Mutating a minibinder against a Ruegeria methyltransferase domain protein

We start with a 73-residue, three-helix minibinder, modelled against a helix and neighboring loops of a methyltransferase type 11 domain-containing protein from Ruegeria. Every structure and every effect on binding here is computed rather than measured.

Target: MDADKIYKSLHKGHVRQKESRSHSAQRIFELCDRFVESKSVIDVGCGVGFLLAEFENHNREIRGVEGDWLELSSLEFSDSALIRADLEKPFELDRRFDLCVSTEVAEHLEPDRAQSFVADLTRLSDFVLFSAAIEGQGGTGHKNEQWQDYWVNLFDAQGYDFYDAFRPNLWNDPMVMDWFRQNLLLFVKRGVEKKPGLSEFASSAEVARMIVPKYHDKIVRRTARQLRRLRREMS

Starting design: MMTKEEIIERIKEIAINGSDEEDDEMYDLLVELSDIYALENNKKYGVEKDNKVYSYDSIKELQKIYDEVKKEK

The predicted pose of the binder on its target:
Amino acid sequence: MDADKIYKSLHKGHVRQKESRSHSAQRIFELCDRFVESKSVIDVGCGVGFLLAEFENHNREIRGVEGDWLELSSLEFSDSALIRADLEKPFELDRRFDLCVSTEVAEHLEPDRAQSFVADLTRLSDFVLFSAAIEGQGGTGHKNEQWQDYWVNLFDAQGYDFYDAFRPNLWNDPMVMDWFRQNLLLFVKRGVEKKPGLSEFASSAEVARMIVPKYHDKIVRRTARQLRRLRREMS
Amino acid sequence: MMTKEEIIERIKEIAINGSDEEDDEMYDLLVELSDIYALENNKKYGVEKDNKVYSYDSIKELQKIYDEVKKEK
């Protein structure tokens, strides 16, 4: 592949990722607005805050939590809403929010932090929108990649039920990021009042594992290689 | 049209007694088997057939095939 084609491919990839991120935020906000009261929203591990920017654009009260590594000039939302915290350590705030979001963060934390991290999220809201990379998904700095039922079980231990309201509604949209389509889970504290229509999405750990074609294909290719190797060793 | 069971048995036959010339068929059968599970999931979740939903069931089946072939060694 010549250098001109490589350059065009890389540039097109960067443009597509920004569009996919913006589109994903729009679709996630719409589903949150449909299923969750979201007058106040906190995003734990917010990054540059593309999700929070969407909520802010809809006049919601927002807060973002992120580590000291994040440059203020990179924020996509009002920097007065940023709270600095080391997410490897338990933290507390003196309030709760209508919605707590933490997407693609937990896999970057040490495995022994997982239970206390989920506990931190549940102290912030009765409604937690969560995602983390699955086993073998890959990515920079992943320390704890787990199947979706691992997290469902951790939230269950905190008294939260899983509602699979996001993934089926996002699955057919190729502009939504793969990991959101695959990993995005809603957890709701038992006994709280829910908006009409949410209860029909009640789900469980037994059916939590959903995998997009991209990641499943890696498993099929690995299996084929392993079977060919076994035959060659037997002959 | 092969059944799930027939697909599994053909995969195993190629893996144990087949030749390199049959490896493309084996791969296609592994994909076909996985897609049977995906079709069931697409119906369950109401998603379009072109956007397949894979689950742990297909992963478990693939692992089971590998384990059974390895056992024949």

The binder's helices gather around the target's helical stretch from His216 to Met234, while a binder loop reaches target Trp171 and Ile211. Throughout, residues numbered up to 73 are the binder's, and higher numbers are the target's. Each mutant is built on the best design so far, which we call the reference.

1. We begin with I14L/Y66D. Ile14 makes a backbone hydrogen bond to target Arg231, and Tyr66 lies against Gln226, Leu227 and Leu230. Placed in the reference, the pair shifts predicted binding unfavorably and is dropped. Both new residues only graze those partners. A short, charged aspartate probably covers the leucines poorly, though Leu14 may share the blame.

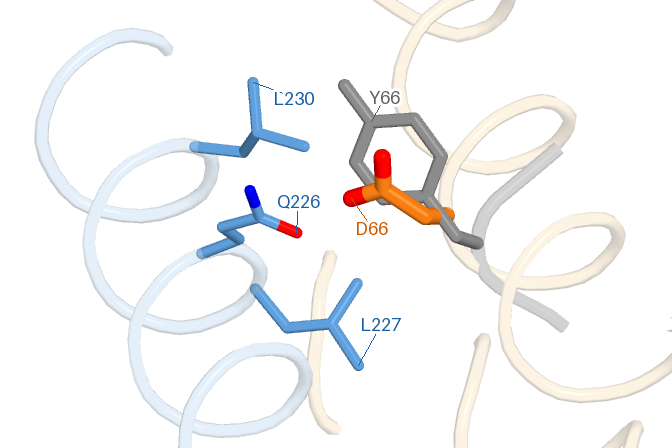
Y66D, with the old side chain gray, the new one orange, and target Gln226, Leu227 and Leu230 blue. Dashes in these pictures mark polar contacts in a single prediction; the description keeps to bonds found in a majority of the models.

2. In V53E/S58A, we replace a valine resting on target Trp171 and Met210 and a serine hydrogen-bonded to His216. The variant is computed to reduce affinity, so the reference stands. Glu53 keeps the valine's partners, but Ala58 cannot make the serine's bond, and Tyr54 loses its backbone pairing with Ile211. The lost bonds or the charge in a greasy patch could be responsible.

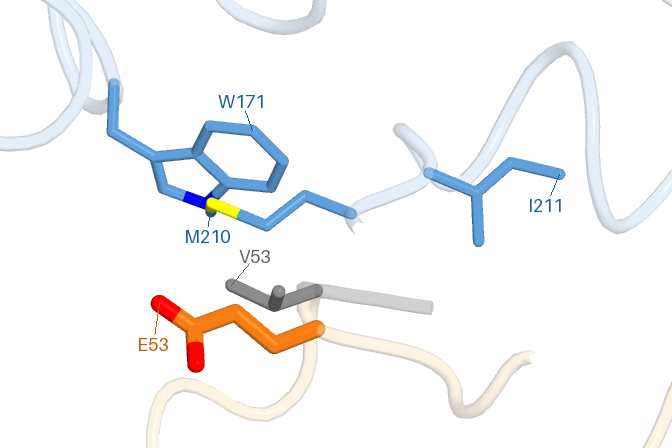
V53E beside target Trp171, Met210 and Ile211.

3. Next comes G18P/L62S. Gly18, in a loop, brushes target Arg231, and Leu62 in the third helix sits against Val220. Incorporating the pair is expected to reduce affinity sharply, and we discard it. The binder can no longer be placed reliably, so we can only infer that serine removes needed nonpolar bulk or proline strains the loop.

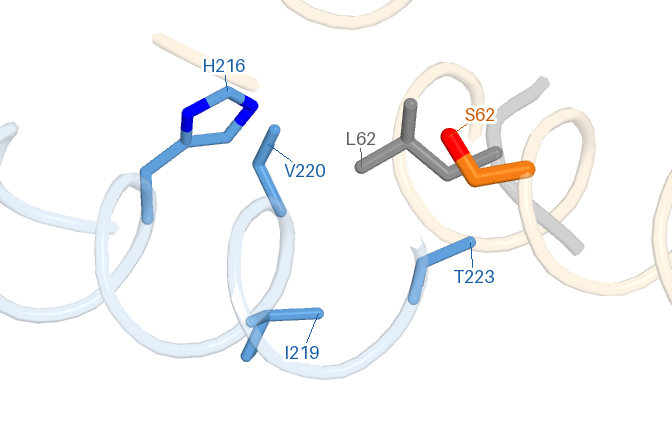
L62S among target His216, Ile219, Val220 and Thr223.

4. I14V/S58K/I65M alters the residues bonded to target Arg231 and His216, plus an isoleucine at the edge of Leu227. These mutations shift modelled binding very unfavorably and are not kept. No dependable arrangement emerges. Lysine may be too long for the serine's space, but we cannot separate the three effects.

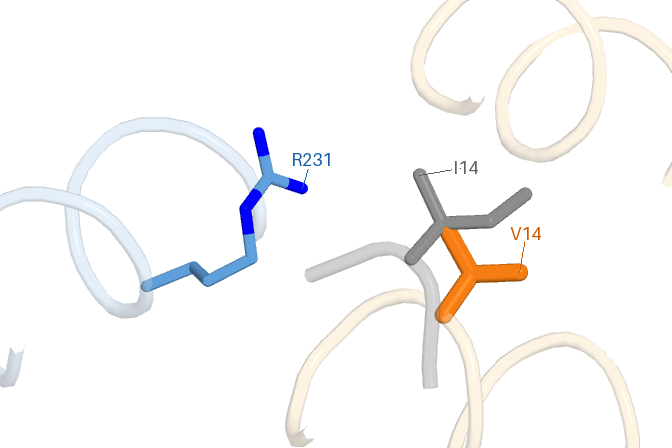
I14V near target Arg231.

5. Consider Y37F/Y56E. Tyr37 has no lasting target contact, while Tyr56 leans on Arg209. The variant is predicted to enhance affinity and becomes the reference. Glu56 stays against Arg209 and adds a salt bridge, while new hydrogen bonds join Tyr27 to Arg221 and Ser55 to the Arg209 backbone. These polar links may help, although neither mutation is tested alone.

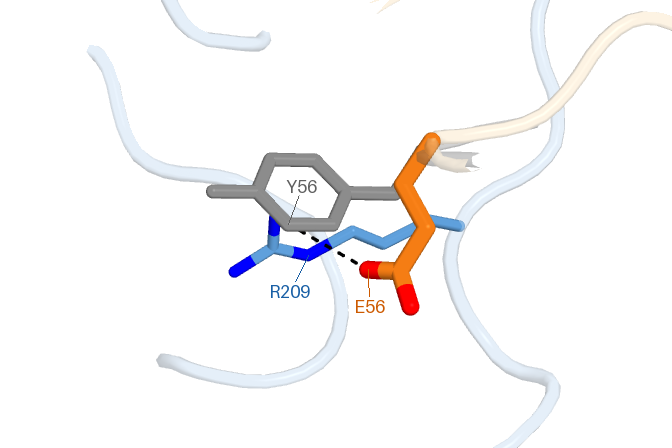
Y56E beside target Arg209.

6. With E48D/S55V/L62M, we change a loop glutamate without a steady partner, the serine bonded to target Arg209, and the leucine against Val220 and Thr223. Incorporating them lowers predicted affinity, so we set them aside. Asp48 skims Asn172, Met62 keeps the leucine's partners, and Val55 touches Arg209 without the hydrogen bond. The missing hydroxyl or methionine's different shape may be the cost.

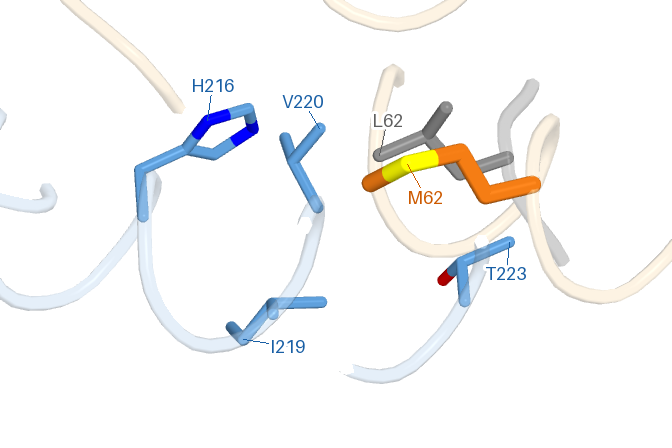
L62M among target His216, Ile219, Val220 and Thr223.

7. Now take D23Y/Y66M. Asp23 touches target Arg228 and forms a salt bridge with Arg231; Tyr66 covers Gln226, Leu227 and Leu230. The pair leaves predicted binding about where it was, and the reference stays. Tyr23 meets Ala224 and Arg228, while Met66 meets Thr223, Gln226 and Leu227. New packing may offset the lost bridge, and methionine plausibly suits this leucine-rich surface better than aspartate.

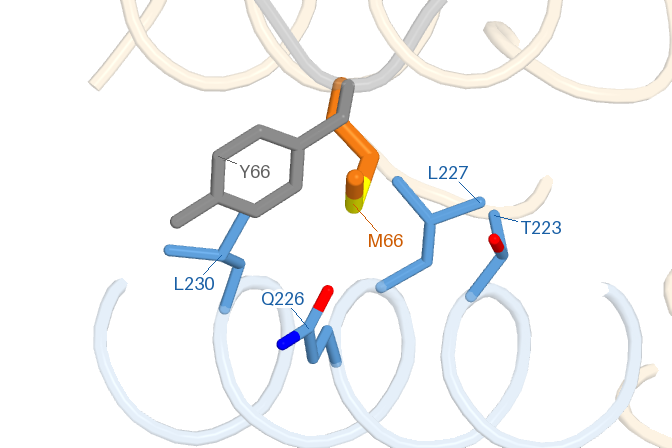
Y66M with target Thr223, Gln226, Leu227 and Leu230.

8. V47I/E48K changes two loop residues that lack persistent target contacts in the reference. The variant is computed to be roughly affinity-neutral and is not adopted. Ile47 reaches Pro168 and Trp171, and Lys48 grazes Asn172. The added contacts bring no evident benefit.

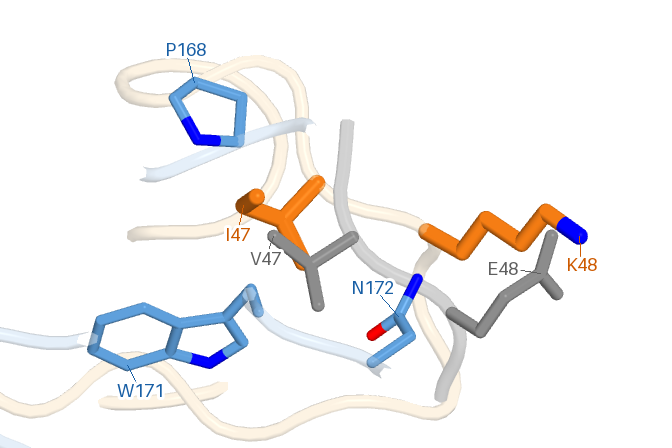
V47I/E48K near target Pro168, Trp171 and Asn172.

9. Y45I/V47L revisits that valine along with Tyr45, which rests on target Val207. Incorporating both is expected to leave affinity essentially unaltered, so we keep the reference. Ile45 only skims Val207, and Leu47 only skims Met210. Ile14 and Ser55 also lose their hydrogen bonds, so the contacts do not readily explain the tie.

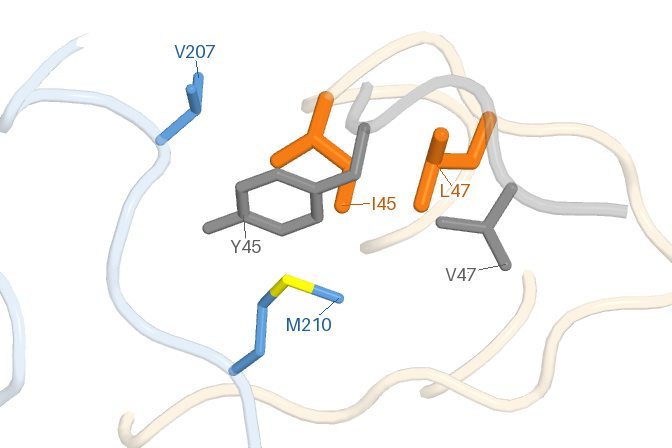
Y45I/V47L near target Val207 and Met210, with the old binder laid onto the new pose.

10. In L30K/Y45F/I59E, the original residues touch target Ala224, Val207, and the cluster of Trp147, Ile211 and Ile219, respectively. Together the mutations shift predicted binding very unfavorably, and we drop them. There is no trustworthy pose to inspect. Burying charges at positions 30 and 59 seems a likelier cause than removing a hydroxyl at 45.

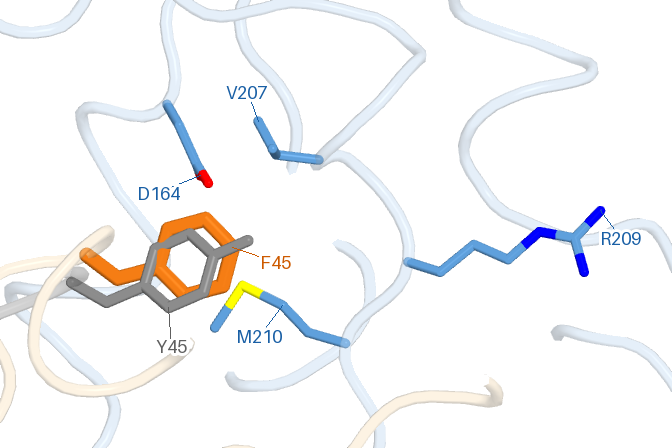
Y45F with target Asp164, Val207, Arg209 and Met210.

11. We turn to Y54L/L62V. Tyr54 pairs its backbone with target Ile211 and nestles against Ile211, Pro213 and His216; Leu62 contacts Val220 and Thr223. The variant is predicted to be strongly affinity-reducing and is discarded. Leu54 preserves the backbone bond but loses Pro213, and Val62 loses Val220. Both smaller side chains probably leave space unfilled.

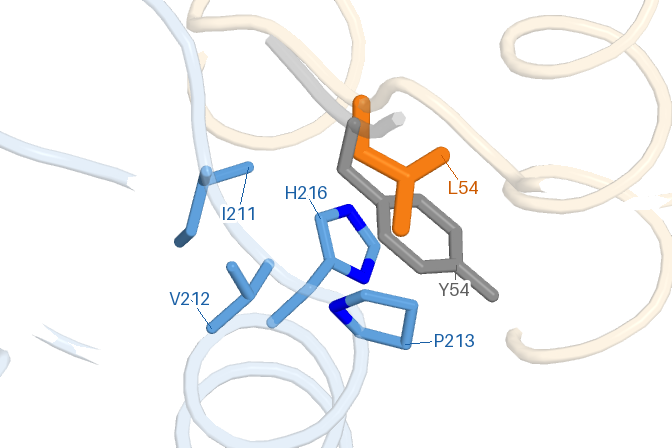
Y54L beside target Ile211, Val212, Pro213 and His216.

12. I14D/V47N replaces the first-helix isoleucine whose backbone bonds to target Arg231, and the loop valine with no regular partner. Incorporating them hardly alters computed affinity, so the reference holds. Asp14 forms a salt bridge with Arg231, Asp23 loses its own, and Asn47 finds no lasting contact. One bridge may simply substitute for the other.

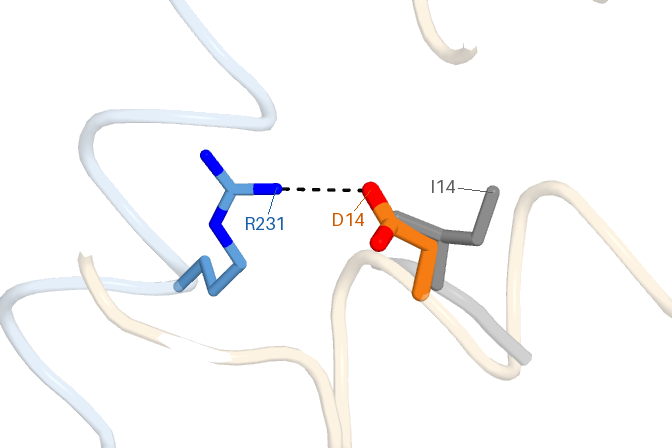
I14D near target Arg231.

13. S58H/I65V changes the serine bonded to target His216 and the isoleucine bordering Leu227. Placed in the reference, they shift modelled binding very unfavorably and are dropped. His58 touches His216 without the hydrogen bond, Val65 makes no consistent contact, and Tyr27 and Ser55 lose hydrogen bonds too. Alongside the alanine and lysine mutants, this suggests that position 58 prefers a small hydrogen-bonding side chain, though each comes with other mutations.

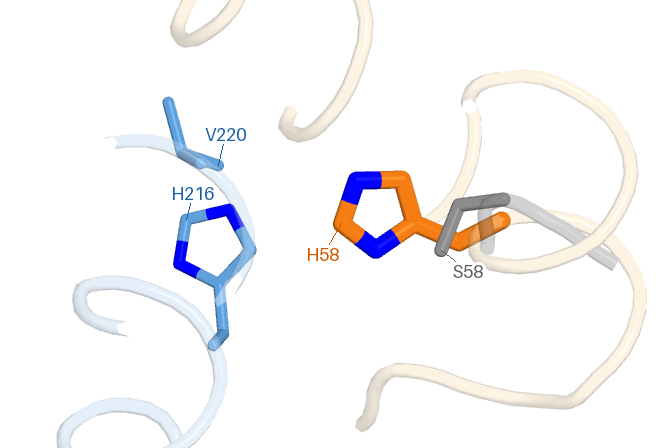
S58H near target His216 and Val220.

14. In Y45W/K73R, we replace the second-helix tyrosine on target Val207 and the terminal lysine on Met234. The variant is predicted to be affinity-enhancing and becomes the reference. Trp45 spreads across Arg167, Pro168, Trp171 and Met210, Arg73 stays on Met234, and Glu56 gains a backbone pairing with Arg209, although Asn51 and Ser55 lose hydrogen bonds. The broad indole ring plausibly fills this patch better, but arginine may contribute too.

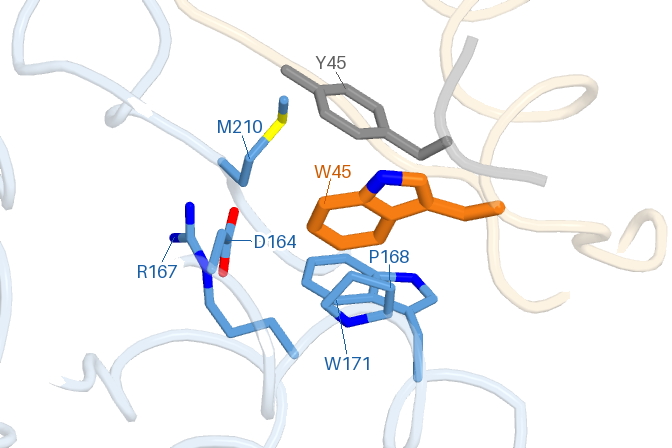
Y45W with target Asp164, Arg167, Pro168, Trp171 and Met210, with the old binder laid onto the new pose.

15. Y54R/K70F alters the loop tyrosine against target Ile211, Pro213 and His216, and a lysine resting on Leu230. Incorporating the pair greatly reduces predicted affinity, and we leave it behind. Phe70 still meets Leu230, but Arg54 trades the tyrosine's packing and backbone pairing for a hydrogen bond to the Arg209 backbone. As with leucine here, losing the aromatic ring is a likely cost.

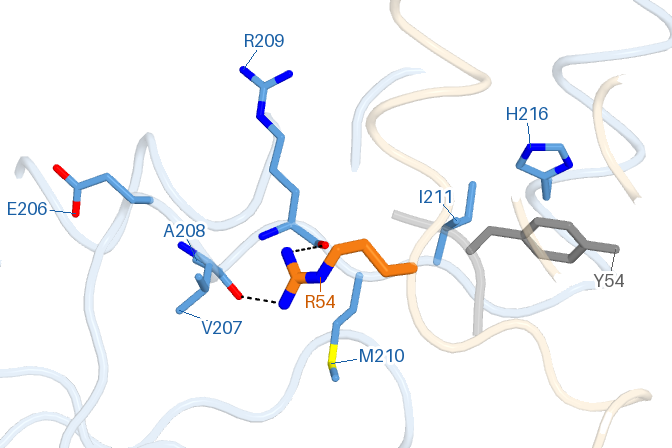
Y54R beside target Arg209, Met210, Ile211 and His216.

16. Y27F/L30V lies in the second helix. Tyr27 hydrogen-bonds to target Asp217 and Arg221 and lies against Val220 and Arg221; Leu30 touches Thr223 and Ala224. The pair shifts computed binding very unfavorably and is not kept. Phe27, lacking the hydroxyl, moves to Ala224 and Arg225, Val30 moves to Val220, and Ile14 and Glu56 lose backbone bonds. The helix appears to slip along the target, and either mutation could be the cause.

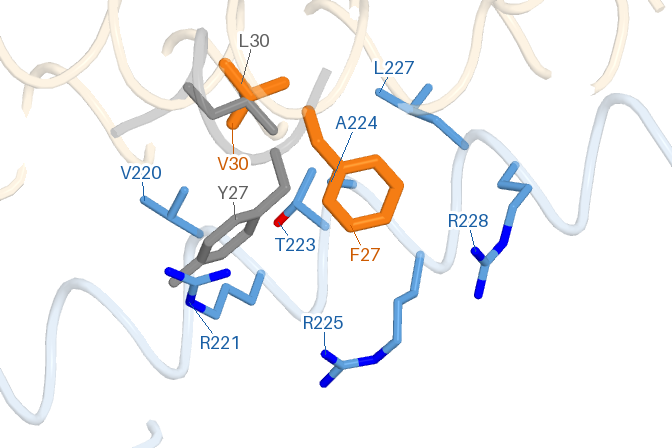
Y27F/L30V along target Val220, Arg221, Thr223, Ala224 and Arg225.

17. Now consider N42S/E48D/E56Y. Asn42 has no lasting target partner, Glu48 brushes Asn172, and Glu56 rests on Arg209 and pairs with its backbone, by now without the salt bridge. The variant is computed to enhance affinity and becomes the reference. Ser42 and Asp48 make no sustained contacts, while the restored Tyr56 keeps both interactions with Arg209 and adds Trp147. With the bridge gone, a ring may offer more than a charge, though the other mutations could help indirectly.

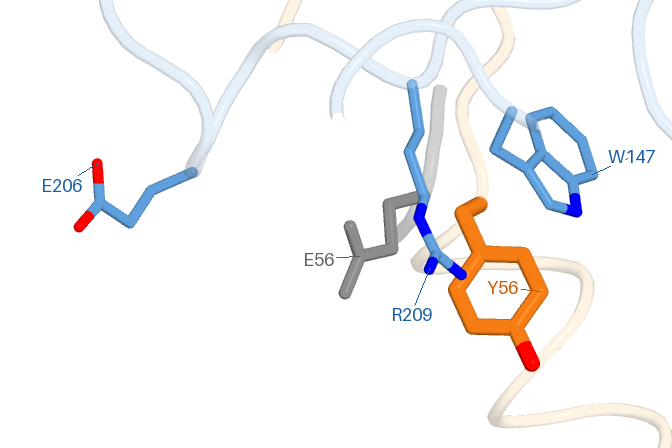
E56Y with target Trp147, Glu206 and Arg209.

This last mutant is the overall best. It carries Y37F/N42S/Y45W/E48D/K73R relative to the start, with position 56 back at tyrosine. Its interface is modelled with confidence, and its predicted binding is far better than the starting design's.

Final design: MMTKEEIIERIKEIAINGSDEEDDEMYDLLVELSDIFALENSKKWGVDKDNKVYSYDSIKELQKIYDEVKKER

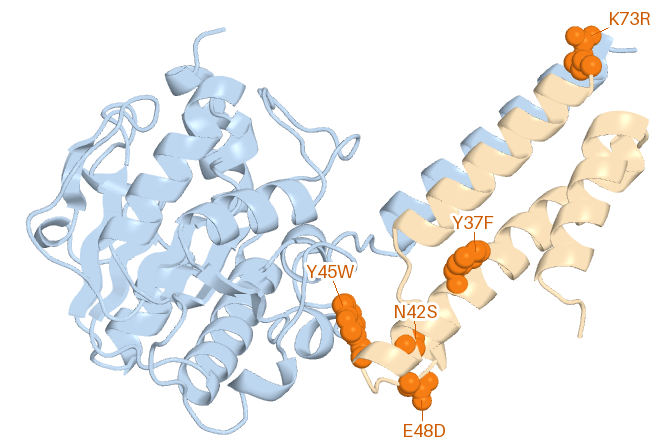
The whole final complex, with the target pale blue, the binder pale orange, and the side chains that differ from the start as orange spheres.

So what does this target want? Since the mutations always come in groups, each preference is an inference. The predictions favor a nonpolar core: Leu30, Ile59 and Leu62 against the target helix, with a large uncharged residue such as Tyr66 over Leu227 and Leu230. They favor aromatic rings around that core, with Tyr27 on Val220 and Arg221, Trp45 by Pro168 and Trp171, Tyr54 on Ile211, Pro213 and His216, and, in the final setting, Tyr56 against Trp147 and Arg209. They also favor keeping the Ser58 hydrogen bond to His216, the backbone pairings at positions 54 and 56, and acidic side chains near Arg231.

Loop position 47 appears tolerant. What the predictions disfavor is charge or lost bulk in the nonpolar core, a larger side chain at position 58, and giving up the tyrosine at 27 or 54.